Engineer: The target is a DUF302 domain-containing protein from an unclassified Neochlamydia, with this sequence: MSLPSYPFIVYSSAEPPSKIIEKLISIINAKNVALFALIDHAEEALKKGLKLPYEQLLIFGDPKTGTLLMQENPAIGIELPLKILVWQNDEGLTQIGYKDPTCLAANYGIKENLQILQKMNDTLNTWVKIALQQDKEII

The starting design is a 73-residue minibinder: MSEKAKKLIRNFERQPPDSPNGIALNFKGKFIDVERLPNGRAKITILEGDKETVEEAPLKEILDRLKKILDSN

Structure prediction before any mutation:
Amino acid sequence: MSLPSYPFIVYSSAEPPSKIIEKLISIINAKNVALFALIDHAEEALKKGLKLPYEQLLIFGDPKTGTLLMQENPAIGIELPLKILVWQNDEGLTQIGYKDPTCLAANYGIKENLQILQKMNDTLNTWVKIALQQDKEII
Amino acid sequence: MSEKAKKLIRNFERQPPDSPNGIALNFKGKFIDVERLPNGRAKITILEGDKETVEEAPLKEILDRLKKILDSN
Repeated sequence: MSLPSYPFIVYSSAEPPSKIIEKLISIINAKNVALFALIDHAEEALKKGLKLPYEQLLIFGDPKTGTLLMQENPAIGIELPLKILVWQNDEGLTQIGYKDPTCLAANYGIKENLQILQKMNDTLNTWVKIALQQDKEII
Repeated sequence: MSEKAKKLIRNFERQPPDSPNGIALNFKGKFIDVERLPNGRAKITILEGDKETVEEAPLKEILDRLKKILDSN
């Protein structure tokens, strides 16, 4: 039986999901990027007496780059700010998912600010991979 | 190979061929990243200290190389 195909990029890791979230928040803070929200889906489920494995959504971004995109087409604002979802699947593996923002260009007619979407994608990929690496600073 | 590594590989092998999926592992001082690419290909990236190696090949070849790395001493 094949697994679902998501309309976004997913990395799988054996690292604990809370460690990944902590590292992503640390990167966001170090880069002076706004952390708009942390939505703890598992905690919200628990408040209703429901069980959900670890699942948290980070919502973050730079208003300057987001504004330039929305000036070109206000409708792209439904896709912003950037988001990273971290969850634990049925096998206990950590999943890290995010949309490739360059895929939004055609949907929203973004032509003048394509470079912003590419930079957003490069940032997402870089930060997720840094968060997935173990820290090995000895000195 | 650890049980978590086996789970990662099994999960990755079950993904649809063109799924935009990857796996990441830390193994014996290496960071290893495998990404699915279009047309049944994949890319393996290995970071060890300041050294980076990148290789693109058919998915099965990349998975075989990953398994060999994870089985080495």

How does it sit?

Analyst: Every structure and binding outcome here is computed rather than measured. The binder's first strand pairs with a target strand, with P20, G22 and A24 hydrogen bonding to the backbone of target V10 and S12. On one side, the binder's first helix lies against target A14, E91 and L93. On the other, binder N26, F31 and D33 meet the target stretch from K129 to Q134.

Engineer: What is the verdict on A24V?

Analyst: Unfavourable; predicted binding goes down. The first-strand alanine bonds to target S12 and nestles against L132, whereas valine yields no reliable placement. A branched side chain may crowd that spot, so A24 stays.

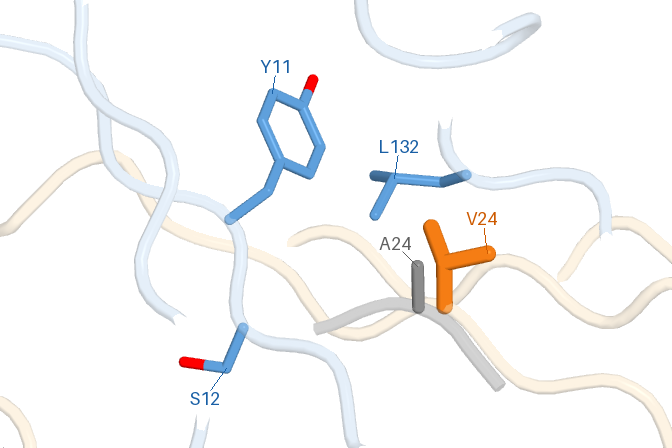
A24V beside target Y11, S12 and L132, with the old side chain gray, the new one orange and target residues blue. Dashes in these pictures mark polar contacts in a single prediction; some don't hold up in repeat predictions, and the text doesn't count them.

Engineer: Does G22V weaken or strengthen the grip?

Analyst: It strengthens the predicted grip and is carried forward. Valine keeps the backbone bonds to target V10 and S12 and adds contact with Y11, which binder E35 lets go. Binder N21 also gains hydrogen bonds to V10 and S12. Valine plausibly helps by favouring a strand and covering the aromatic ring.

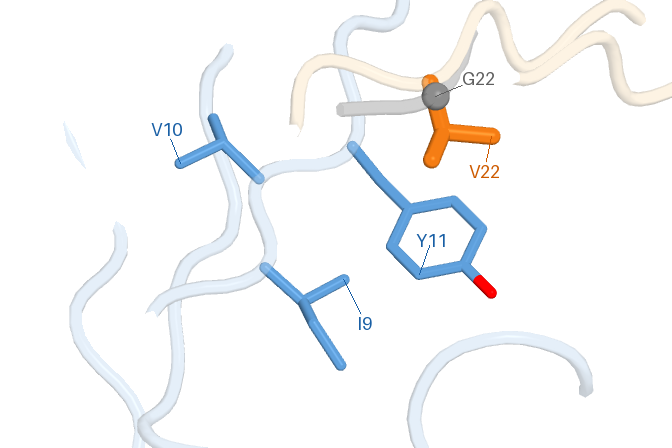
G22V with target I9, V10 and Y11.

Engineer: Is N21T/V22D a better binder than the best design so far?

Analyst: No, it is predicted to be far poorer. N21 and V22 normally hold target V10 through S12, but this variant has no dependable docked structure. Aspartate may be costly to bury against target Y11, though the threonine could share the blame.

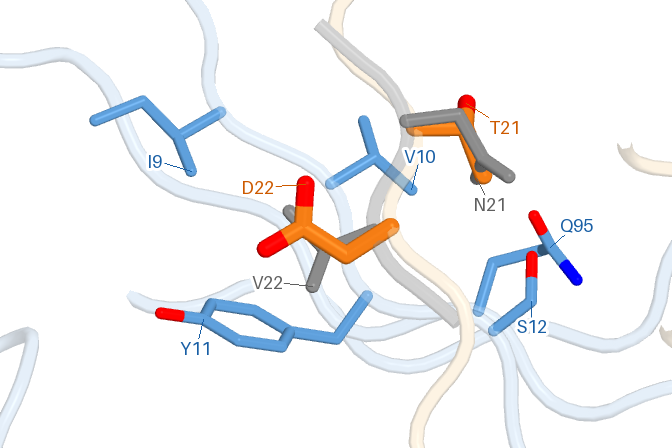
N21T/V22D near target V10, Y11 and S12.

Engineer: Is the binder worse after P20I/A24M/F31T?

Analyst: Yes, far worse in the prediction, with no trustworthy pose. Beforehand, P20 touches target F8, A24 meets L132, and second-strand F31 covers L132 and Q133. Crowding at position 24 would fit the A24V result, but no mutation is isolated here.

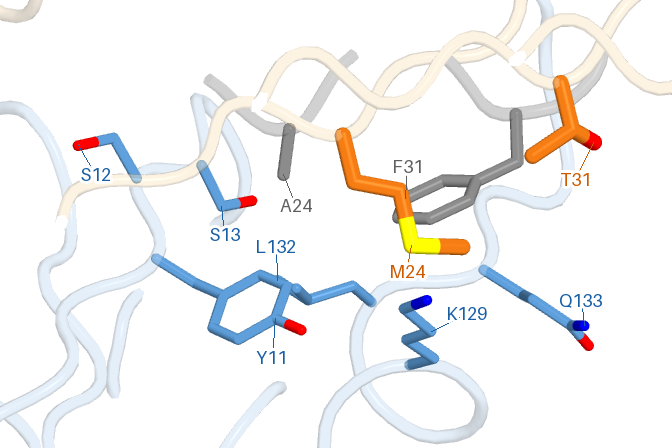
A24M and F31T with target S12, L132 and Q133.

Engineer: How would you judge K4I/F31Q?

Analyst: Very unfavourable; computed binding drops sharply, and the placement becomes uncertain. The mutations replace the helix lysine resting on target A14 and the ring covering L132 and Q133. Polar glutamine may cover that leucine poorly, although K4I could also contribute.

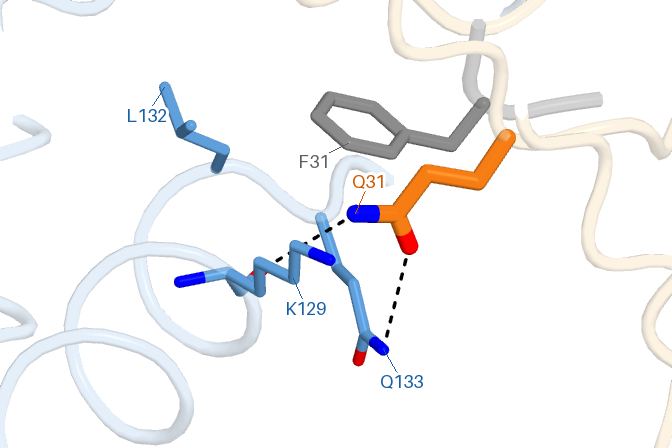
F31Q beside target K129, L132 and Q133.

Engineer: Does K4M/D33N loosen or tighten the hold?

Analyst: Neither; the modelled hold is essentially unchanged, so G22V alone remains the best design so far. Methionine rests on target A14 as lysine does. On the second strand, asparagine gives up the salt bridge to target K129 and only grazes it, suggesting that this charge pair is dispensable.

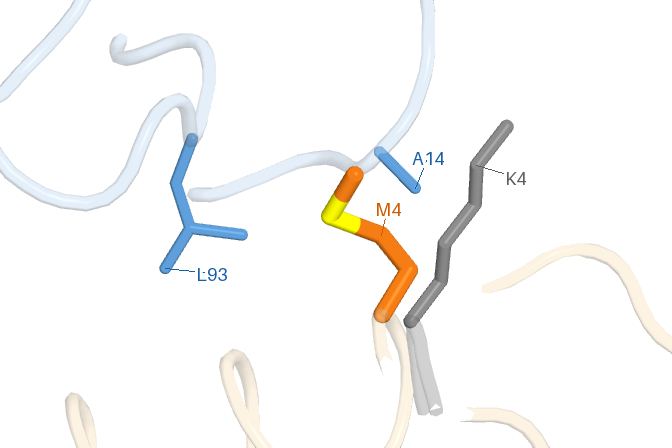
K4M with target A14 and L93.

Engineer: Does N11L/P20R make a better binder?

Analyst: Yes, a far better one by prediction, and both mutations are kept. Leucine retains the helix contact with target L93. Where proline touches target F8, arginine lies along I9, bonds to the V10 backbone and forms a salt bridge with D100, though binder N21 loses its hydrogen bonds. Arginine offers reach, charge and a backbone NH that proline lacks, but leucine's nonpolar contact may help too.

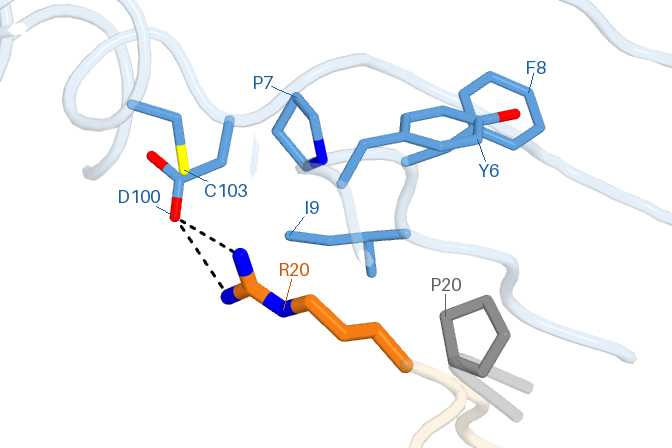
P20R with target F8, I9 and D100.

Engineer: Is binding worse with R20V/N21Q/V22G?

Analyst: Yes, it is expected to be worse, and the binder shifts. Valine touches target V10 but cannot pair with D100, and glycine gives up Y11. Glutamine picks up target I9, Y11 and the V10 backbone, apparently too little compensation, while binder N26 loses its bonds to L132 and Q134.

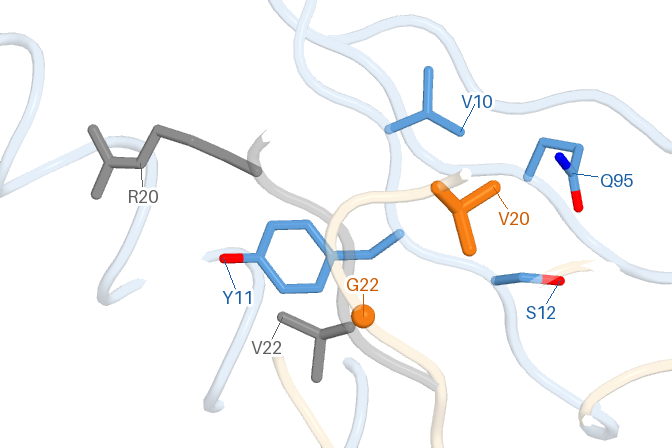
R20V and V22G near target V10, Y11 and S12, with the old binder laid onto the new pose.

Engineer: What verdict does K68E get?

Analyst: Unfavourable; predicted binding falls. Neither residue at this second-helix position steadily contacts the target. Binder Q15 gains contacts at the target's N-terminus, while R20 loses its salt bridge to target D100. That loss may matter, but the contacts do not explain how K68E causes it.

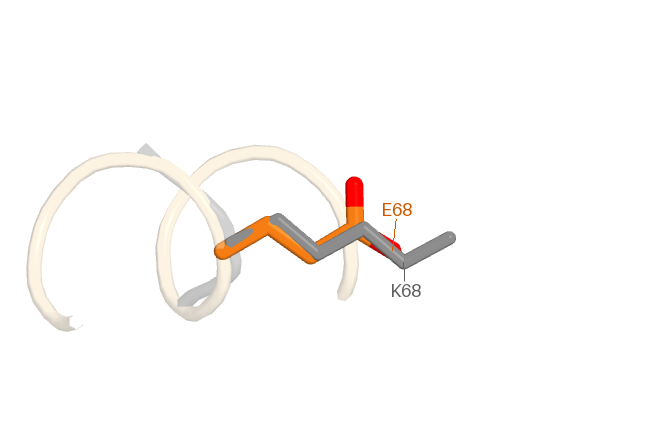
K68E, with no target residue close enough to be drawn.

Engineer: Does I23M/D33E weaken or strengthen the grip?

Analyst: Neither, by prediction, and the pair is not adopted. First-strand position 23 only brushes target S12 either way. Glutamate keeps the salt bridge to target K129 and lies against it, as expected of a longer side chain with the same charge.

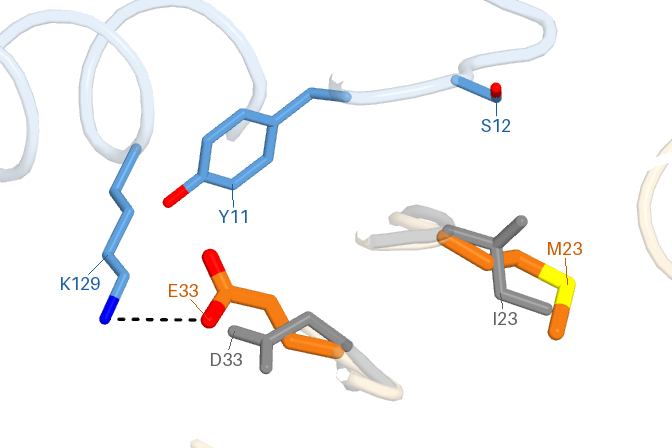
I23M/D33E with target Y11, S12 and K129.

Engineer: Is L11H/I23M/D71N better than the best design so far?

Analyst: Yes, it is the better binder as modelled, and all three mutations carry forward. Histidine keeps leucine's contact with target L93 and adds hydrogen bonds to S12 and N89. Binder K7 gains contact with target E91, while N26 loses its bond to target E15. M23 hardly reaches the target and second-helix N71 has no steady contact, so histidine is the likeliest contributor, though unproven.

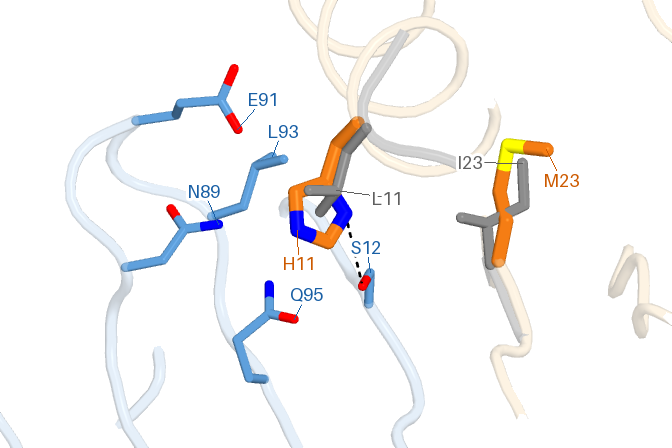
L11H and I23M with target S12, N89 and L93.

Engineer: Does N21M/F31M/L47H leave the binder worse?

Analyst: Yes, predicted binding is far worse. Position 21 goes from grazing target V10 to touching L3, M31 keeps the ring's partners K129, L132 and Q133, and third-strand position 47 still only skims Q133. Binder N26 loses contact with target Q133, but these modest changes do not explain so large a drop.

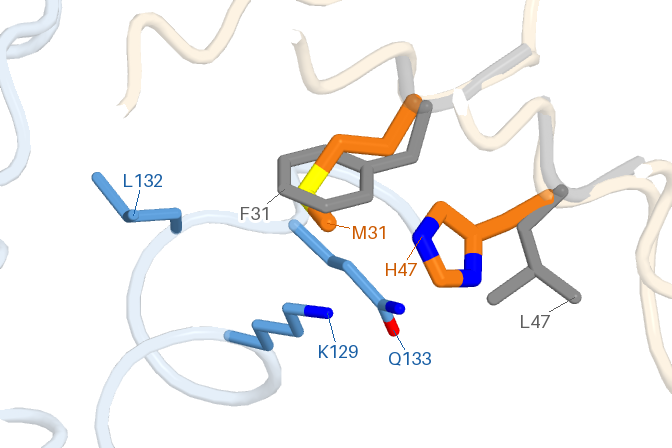
F31M and L47H beside target K129, L132 and Q133.

Engineer: What is your call on R20I/V22G/V54T?

Analyst: Strongly unfavourable; computed binding goes far down. The backbone pairing survives, but isoleucine loses target D100, glycine loses Y11, and binder F31 loses K129. Fourth-strand position 54 has no steady contact either way. Although binder E35 regains Y11, the lost side-chain contacts at 20 and 22 plausibly outweigh that.

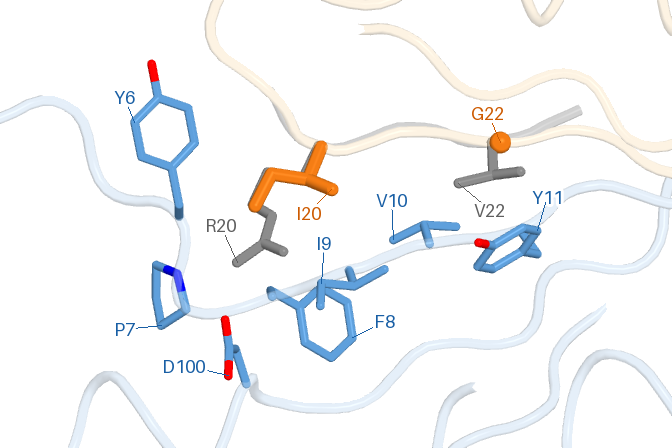
R20I and V22G with target I9, V10, Y11 and D100.

Engineer: Does M23H loosen or tighten the hold?

Analyst: It greatly loosens the predicted hold. Histidine sits against target S12, which methionine scarcely reaches, and binder N26 regains its bond to target E15. These added contacts do not account for the loss, and M23 stays.

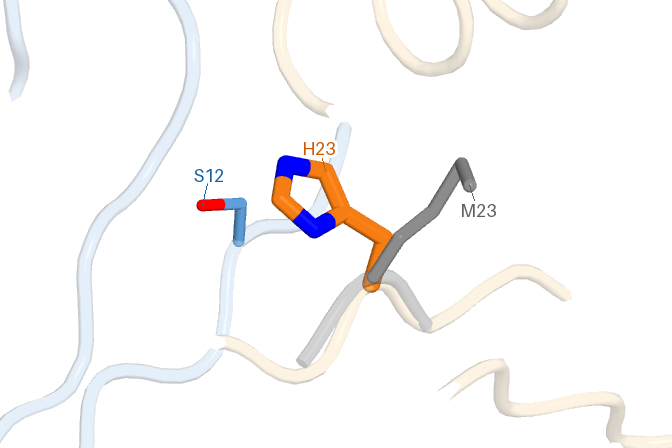
M23H beside target S12.

Engineer: Is the variant with just D33E a better binder?

Analyst: No, it is predicted to be on par, so D33 stays. Glutamate again preserves the salt bridge and leans on target K129, while binder R20 gains a bond to the target Y6 backbone. The extra length seems to buy nothing.

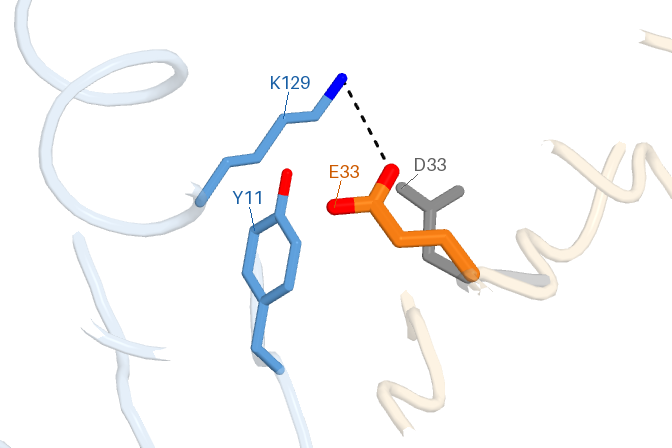
D33E with target Y11 and K129.

Engineer: Is the binder worse after H11A?

Analyst: Yes, it is expected to bind worse, and H11 stays. Alanine loses the hydrogen bonds to target S12 and N89 and only grazes E91 and L93. This single mutation supports a role for the histidine side chain, though it does not compare histidine with leucine.

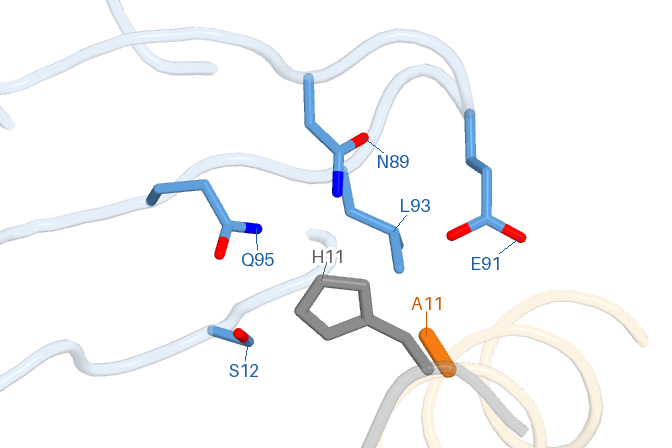
H11A with target S12, N89, E91 and L93.

Engineer: Which design is best overall?

Analyst: The one carrying N11H/P20R/G22V/I23M/D71N relative to the start. It is predicted to bind far better than the starting design, with a confidently modelled interface: MSEKAKKLIRHFERQPPDSRNVMALNFKGKFIDVERLPNGRAKITILEGDKETVEEAPLKEILDRLKKILNSN

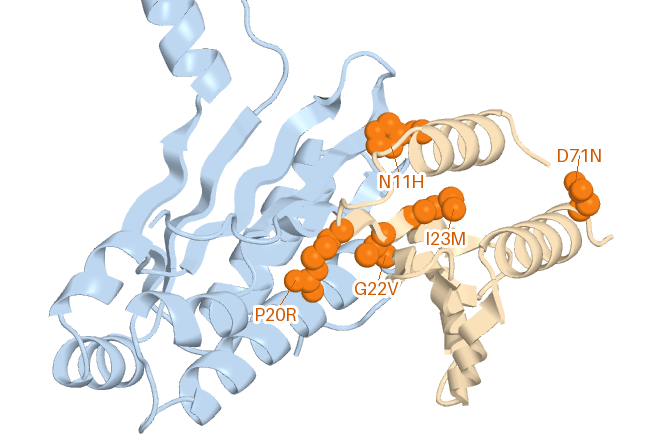
The final complex, with the target pale blue, the binder pale orange and side chains that differ from the start as orange spheres.

Engineer: What does this target want from a binder?

Analyst: The predictions favour a strand paired with target V10 and S12, carrying arginine at 20 to reach target D100, valine at 22 against Y11, and a small alanine at 24. On the helix, they favour histidine at 11, which can touch target L93 while hydrogen bonding to S12 and N89. On the other flank, the best design keeps N26 and F31 against target L132 through Q134. Every replacement of F31 fares far worse, though always alongside other mutations. Binder position 33 appears tolerant, and position 23 accepts isoleucine or methionine.

The predictions argue against bulk at 24, glycine at 22, histidine at 23, alanine at 11 and glutamate at 68. Less directly, they also disfavour aspartate at 22 and giving up the salt bridge to target D100.